Mutations in a minibinder designed against a bacterial Knr4/Smi1-like domain-containing protein

Target sequence: MQSIKWRKRSTFKEATNSQIEEVEEKLKIKFPTDYREFIKDHNGCSPIDKKVVSFQNSRESINNLLSIGDPTRPIDLLSTLDNVKDRLVDKIIPFATDAGGNLFCFDYRLSSQEPVIVFWDHEIANEDKGSSISYVCDSFTDLMDKLEEQH

Starting binder sequence: MSEEEREFRREARREIEDIAFVDGNEDISAKELIERLREKFPGIDPLLINLVVHDVLDEIEEENQ

Predicted structure:
Amino acid sequence: MQSIKWRKRSTFKEATNSQIEEVEEKLKIKFPTDYREFIKDHNGCSPIDKKVVSFQNSRESINNLLSIGDPTRPIDLLSTLDNVKDRLVDKIIPFATDAGGNLFCFDYRLSSQEPVIVFWDHEIANEDKGSSISYVCDSFTDLMDKLEEQH
Amino acid sequence: MSEEEREFRREARREIEDIAFVDGNEDISAKELIERLREKFPGIDPLLINLVVHDVLDEIEEENQ
Repeated sequence: MQSIKWRKRSTFKEATNSQIEEVEEKLKIKFPTDYREFIKDHNGCSPIDKKVVSFQNSRESINNLLSIGDPTRPIDLLSTLDNVKDRLVDKIIPFATDAGGNLFCFDYRLSSQEPVIVFWDHEIANEDKGSSISYVCDSFTDLMDKLEEQH
Repeated sequence: MSEEEREFRREARREIEDIAFVDGNEDISAKELIERLREKFPGIDPLLINLVVHDVLDEIEEENQ
């Protein structure tokens, strides 16, 4: 995993095991272990320097990890899912945003245990929900390893 | 991203900065900012409003360190 510096705001709160488990129970999923351990200490954080990932014909930034356990935060995971669920394919669970209102998501459609990473494009989803999902990579760790500096 | 969304991002940033600096309200909450932006830009995707509020507050905190 690349050494990426993450910004912790003064309002930063760790995600607890209990909060993560409450989300998993509500959504009927199990988060991958690499993400689960990472989000505990990076809850709702942004990279200090803008990072991008290239996939398919796109190049997209990671702007924020969605927060676990604080529905009053602008970028809370459950609140975000609630805002977009009618435009999101079933079993697609968001965990991060880009800069433009799109989402990086875990894709549980083929495996309840080993989701892949996909990108959800909100503009395409307004017209065709099925076409809005693009494969990115196999895991959260792979995603972190794919991040590059934006100059 | 649509042109409407790009224009929103530019206008929203100015609005938040005006509230934070001109009104002298450095402690304004994310909830209050979201409410004001939803009123001013009722056709804009709620997720985009939340993201812009988060980003601008993050930038303000960075500047004040």

All structures and outcomes described here were computed by a structure prediction model, not measured, and real binding may differ.

In round 1, the binder mutations D45->M/L57->M left computed binding about where it had been. Binder D45, in a loop, had formed a salt bridge with target R87, which methionine cannot do, while L57 in helix 3 had no stable contact. The variant could not be placed on the target with confidence, and the starting design remained the parent sequence.

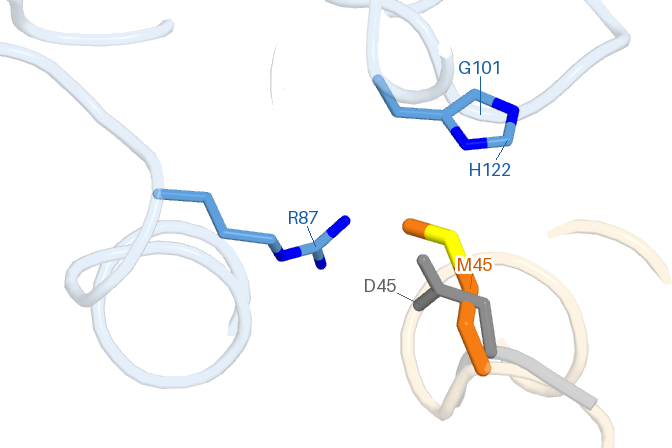
Binder D45->M with target R87, G101 and H122; close-ups show the old side chain in gray, the new one in orange and target residues in blue. In every panel, a dashed line is a polar contact in that particular model; the text counts only contacts that most of the models share.

Round 2 tested E5->H/D58->E, which came out level with the parent sequence and was not kept. Binder E5 in helix 1 had sat near the like charge of target E123, and D58 in helix 3 had formed salt bridges with target R7 and R9. Neither removing the first charge nor extending the second gave a reliable pose.

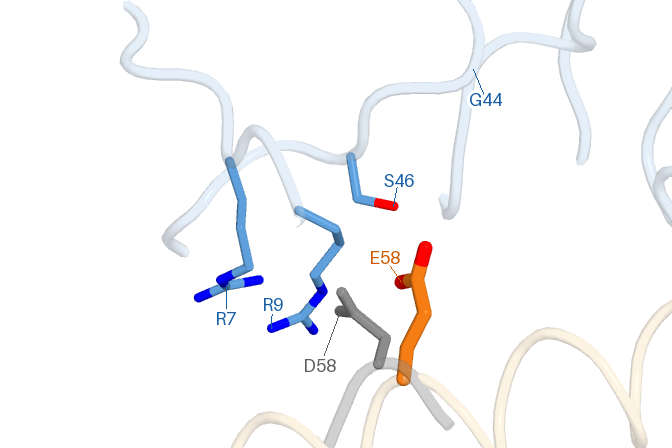
Binder D58->E with target R7, R9, G44 and S46.

E5->H/H54->S, in round 3, also made no appreciable difference to the prediction and was set aside. Binder H54 in helix 3 had hydrogen-bonded to target N64 and rested against P74 and I75. Serine is much smaller than that ring, but its contacts could not be assessed because the pose was uncertain.

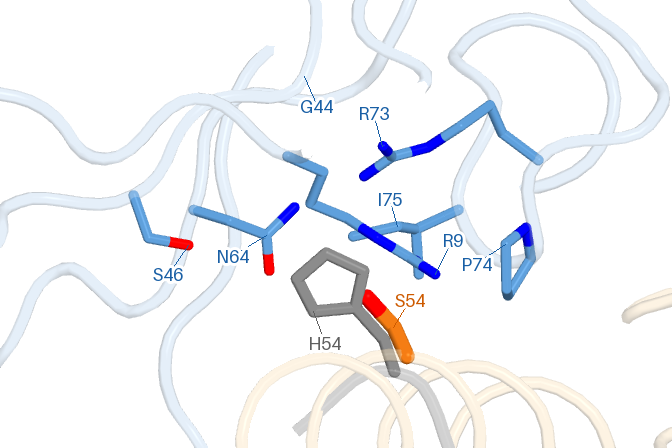
Binder H54->S with target N64, P74 and I75.

In round 4, the single mutation I34->F was expected to hurt binding and was dropped. Binder I34 in helix 2 had made a nonpolar contact with target P74. The variant had no dependable pose, so it is only an inference that the larger, flat ring fitted this spot less well.

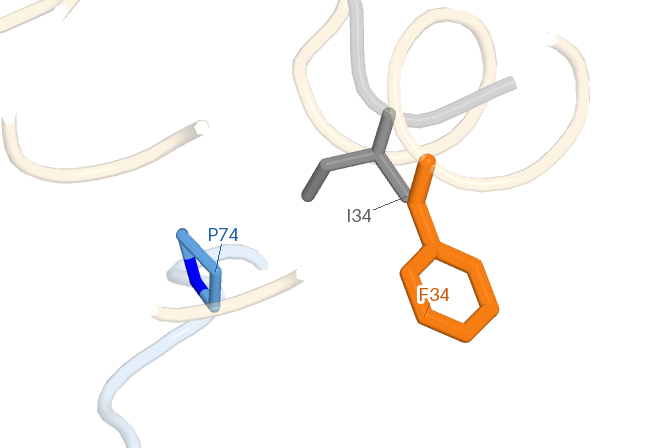
Binder I34->F with target P74.

With E62->D in round 5, computed binding went up, and the variant became the parent sequence. Near the end of binder helix 3, glutamate had formed a salt bridge with target R7, whereas aspartate paired with both R7 and R9. The shorter side chain probably held its charge in a better position between the arginines. Elsewhere, binder P46 gained packing against target N83, and binder L51 lost its contact with target A99.

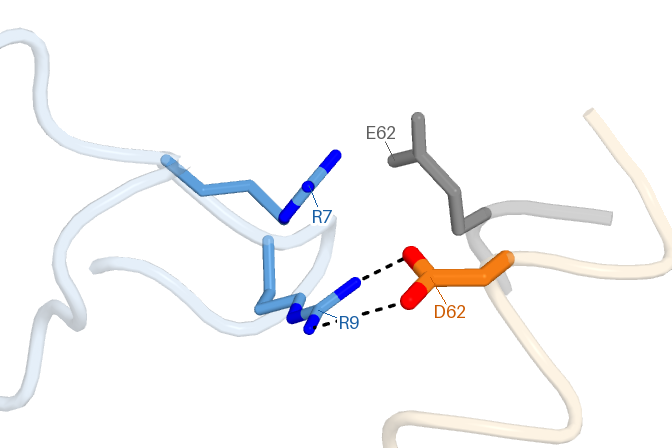
Binder E62->D with target R7 and R9.

Round 6 introduced R38->M/D58->Q, which came out behind in the prediction and was discarded. Binder R38 in helix 2 had only grazed target N83, while D58 had lain against target R9 and paired with its charge. Both replacements were neutral, but with no trustworthy pose the decline could not be assigned to either.

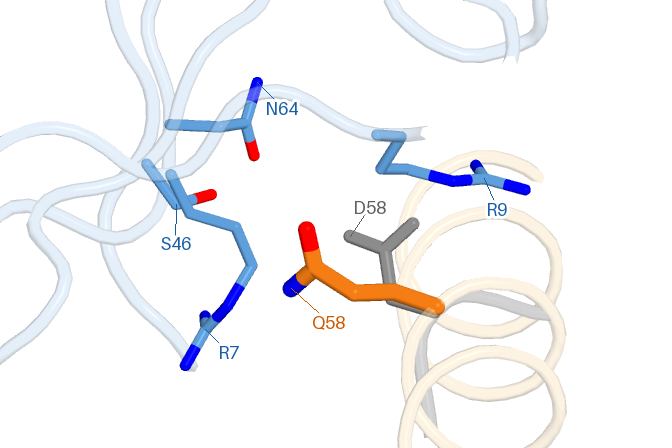
Binder D58->Q with target R7, R9, S46 and N64.

D45->Q/L47->F had little net effect on computed binding in round 7 and was not adopted. Binder Q45 exchanged the salt bridge with target R87 for hydrogen bonds to R87 and N126. In helix 3, binder F47 kept the leucine's packing against target T80 and V84 and also reached G101 and L103. Binder S2, R9 and L51 lost contacts with target E123, A99 and I75, respectively, so gains and losses may have cancelled.

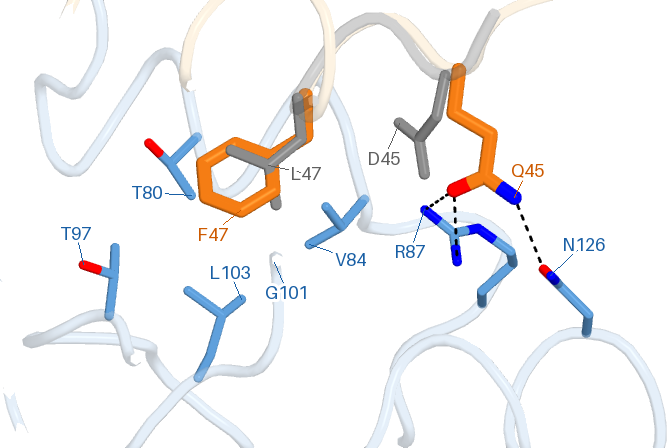
Binder D45->Q/L47->F with target T80, V84, R87, G101, L103 and N126.

Computed binding fell sharply in round 8 with D45->S/E61->D, and the parent sequence was retained. Binder D45 had paired with target R87. At the far end of helix 3, E61 had packed against target R9 and hydrogen-bonded to the side chain and backbone of S10. Shortening both residues may have weakened these two anchors at once, though no reliable pose was available to show it.

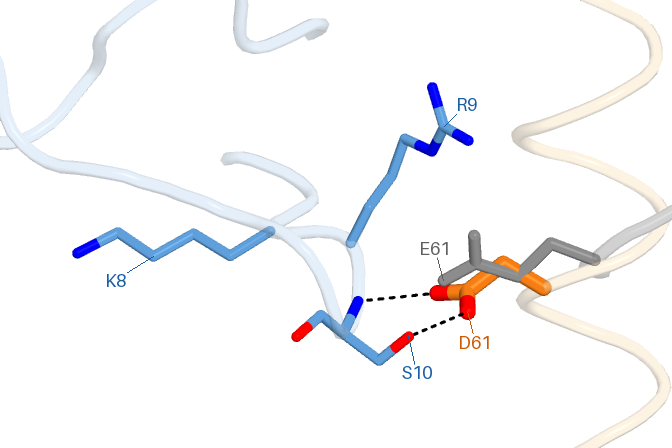
Binder E61->D with target K8, R9 and S10.

In round 9, R9->L/D62->Q was expected to hurt and was not carried forward. Binder R9 in helix 1 had hydrogen-bonded to the backbone of target A99, whereas leucine made no lasting contact. Binder Q62 lay against target R7 but lacked the aspartate's salt bridges with R7 and R9. Binder D58 picked up a salt bridge with target R7, and packing shifted around binder P46, L47 and L51. The lost polar interactions plausibly outweighed the gains.

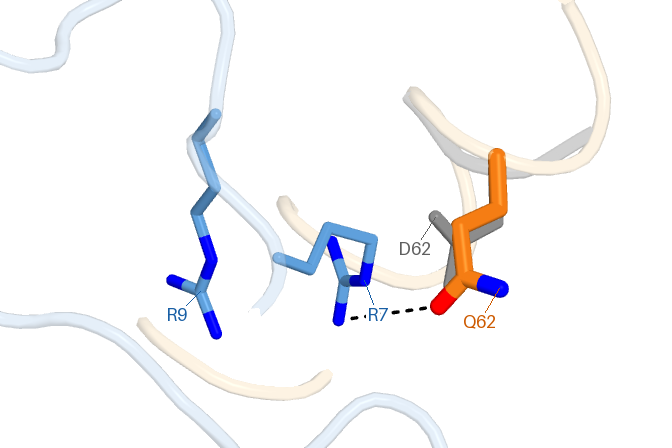
Binder D62->Q with target R7 and R9.

The round 10 variant, E5->A/D62->E, fell behind the parent sequence in the prediction and was dropped. Although close to target E123, binder E5 had been hydrogen-bonded to and packed against target H122. Alanine removed that polar group, and glutamate at position 62 reversed the gain-giving mutation of round 5. The pose was uncertain, but the result agreed with a preference for aspartate beside target R7 and R9.

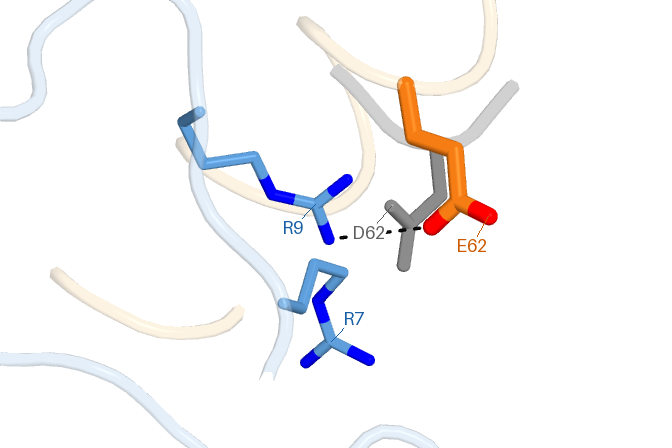
Binder D62->E with target R7 and R9.

Round 11 combined D58->T/E61->Y, which lowered computed binding greatly and was discarded. Both binder residues had lain against target R9, with D58 forming a salt bridge and E61 also hydrogen-bonding to target S10. The variant could not be positioned confidently. A bulky tyrosine may have suited the polar S10 loop poorly, but its effect was not separated from that of the threonine.

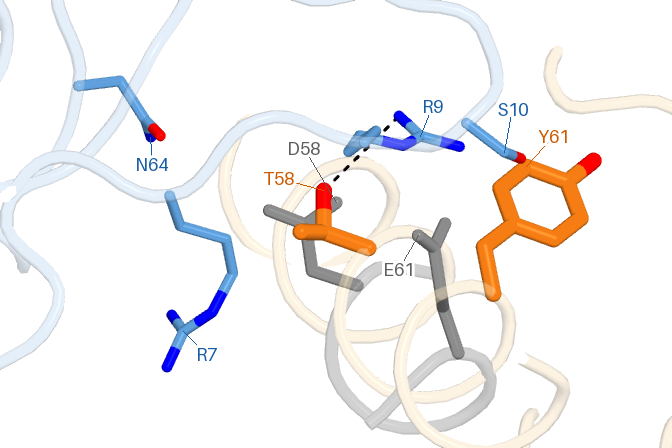
Binder D58->T/E61->Y with target R7, R9, S10 and N64.

K31->Q/D58->S came out ahead in the prediction in round 12 and became the parent sequence. Binder K31 in helix 2 had no persistent contact, and glutamine only brushed target P71, T72 and R73. Binder S58 gave up the salt bridge with target R9 but stayed packed against it, so a charge there was apparently dispensable. Binder D55 gained a hydrogen bond to target N64 and D62 settled against target R7, while L47 lost contact with target T80. A small residue at 58 may have let the helix sit better, or removing the lysine may have eased repulsion near target R73.

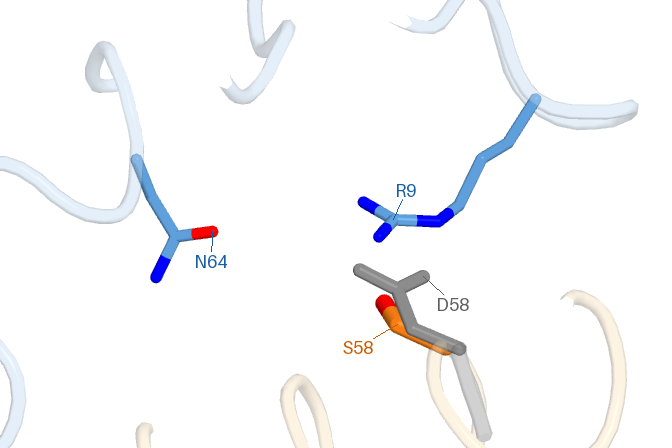
Binder D58->S with target R9 and N64.

In round 13, N50->S/E61->D left computed binding essentially unchanged and was not kept. Binder N50 in helix 3 had packed against target P74 and hydrogen-bonded to its backbone, whereas serine made only glancing contacts. Binder D61 kept the hydrogen bonds to target S10 but lost the packing against R9 and S10. Binder V53 gained contact with target P74, and D55 lost its bond to target N64. Aspartate at 61 was thus tolerated here, suggesting that the drop in round 8 depended on D45->S or on the different background.

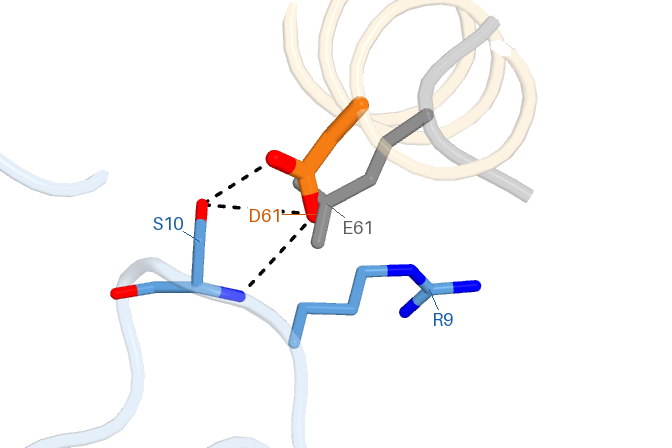
Binder E61->D with target R9 and S10.

L47->F/L51->Q was expected to help in round 14 and was carried forward. Binder L47 had touched target V84 and L103, and the broader phenylalanine also covered T80 and G101. One helical turn away, Q51 traded the leucine's packing against target T97 for a hydrogen bond to the backbone of D98. Binder D55 switched its hydrogen bond from target N64 to N63, and binder R9 lost its bond to target A99. Because F47 had brought no net gain alongside Q45, its value probably depended on the accompanying residues.

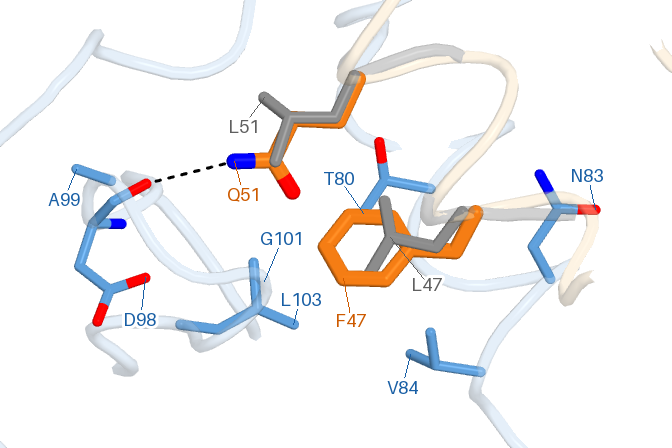
Binder L47->F/L51->Q with target T80, V84, D98, G101 and L103.

Computed binding rose in round 15 with A20->I/I44->M, which then served as the parent sequence. Neither binder position, 20 in helix 1 or 44 in a loop, made a stable target contact before or after. Binder R9 gained packing against target G100 and H54 against target N64, while E5 lost its packing against target H122. Direct contacts did not explain the gain, which may have come from the binder's own fold.

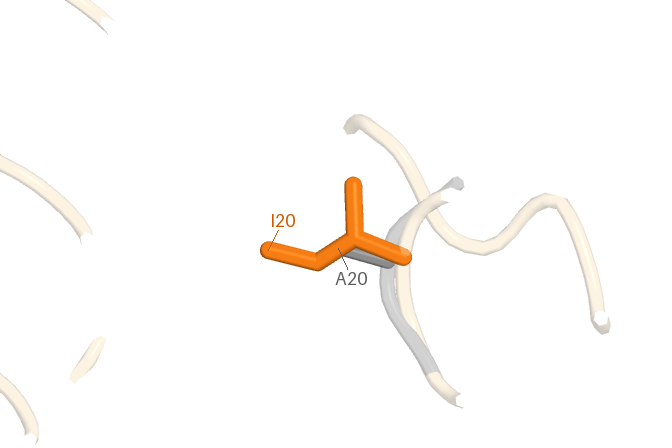
Binder A20->I, with no target residue close enough to be drawn.

Round 16 tested E61->F/D62->P, which came out far behind in the prediction and was discarded. The mutations removed the binder side chains that hydrogen-bonded to target S10 and formed salt bridges with target R7 and R9. Proline could also have distorted the end of helix 3. No credible pose emerged, so these explanations remained inferences.

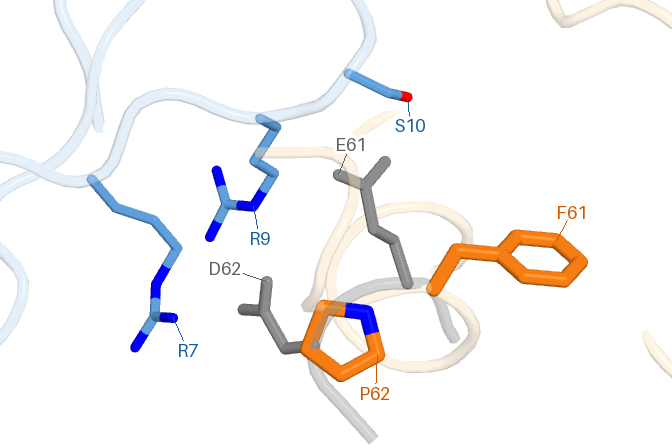
Binder E61->F/D62->P, overlaid on the pose of the parent sequence, with target R7, R9 and S10.

In round 17, R9->Q/V56->T raised computed binding and was adopted. Binder R9 had rested against target G100, whereas glutamine only skimmed A99, and position 56 in helix 3 made no consistent contact in either form. Binder M1 gained packing against target G100 and a backbone hydrogen bond to E123, and binder E5 regained its packing against target H122. Binder N50 lost its hydrogen bond to the backbone of target P74, as did Q51 to those of D98 and G101. The gain may have reflected better seating of the binder's N-terminus, but neither mutation was tested alone.

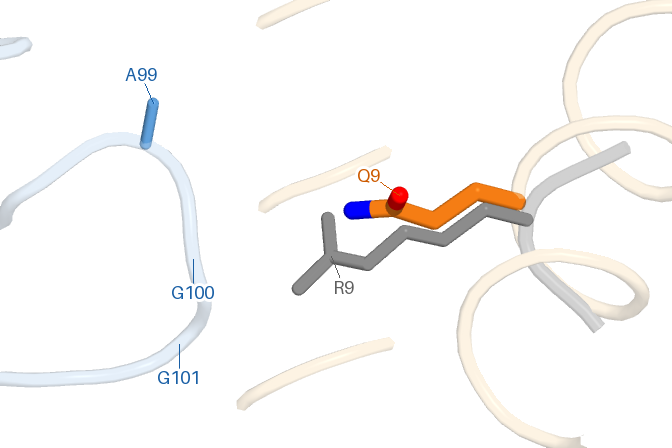
Binder R9->Q with target A99, G100 and G101.

S2->T/Q9->A, in round 18, was expected to hurt severely and was not kept. Binder S2, in the N-terminal loop, had been only marginally in contact with target E123, as had Q9 with target A99. The variant lacked a reliable pose, and such faint contacts did not account for so large a decline.

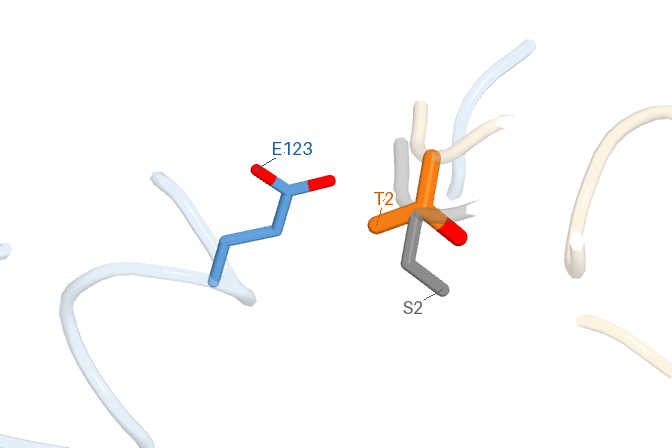
Binder S2->T with target E123.

The best design overall was that of round 17, carrying R9->Q/A20->I/K31->Q/I44->M/L47->F/L51->Q/V56->T/D58->S/E62->D. It came out far ahead of the starting design in the prediction, and its interface was modelled with confidence.

Final binder sequence: MSEEEREFQREARREIEDIIFVDGNEDISAQELIERLREKFPGMDPFLINQVVHDTLSEIEDENQ

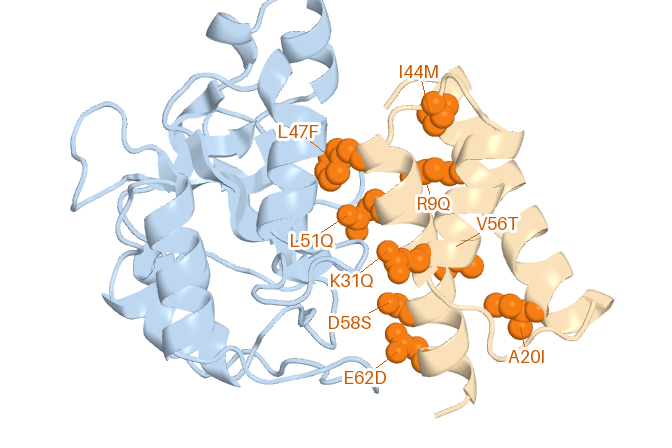
The final complex, with the target in pale blue, the binder in pale orange and side chains that differ from the start as orange spheres.

Overall, the predictions favored an interface carried mainly by binder helix 3. At the target's basic loop, they preferred aspartate at binder 62 for R7 and R9, glutamate at 61 for S10, with aspartate tolerated in one setting, and a small serine at 58 against R9. At the other end, they favored phenylalanine at 47, covering target T80, V84, T97, G101 and L103, together with glutamine at 51, which finally bonded to target N64 and packed against T97. Binder D45 paired with target R87, and D55 bonded to target N63. Target P74 was enclosed by binder A30, I34, N50 and H54, while binder M1 and E5 engaged target G100, H122 and E123.

The predictions argued against phenylalanine at binder 34 and against lengthening the acid at 62. Variants with an aromatic residue at 61, glutamine or proline at 62, serine at 45, or leucine or alanine at 9 also fell behind, although each carried a second mutation that may have shared responsibility.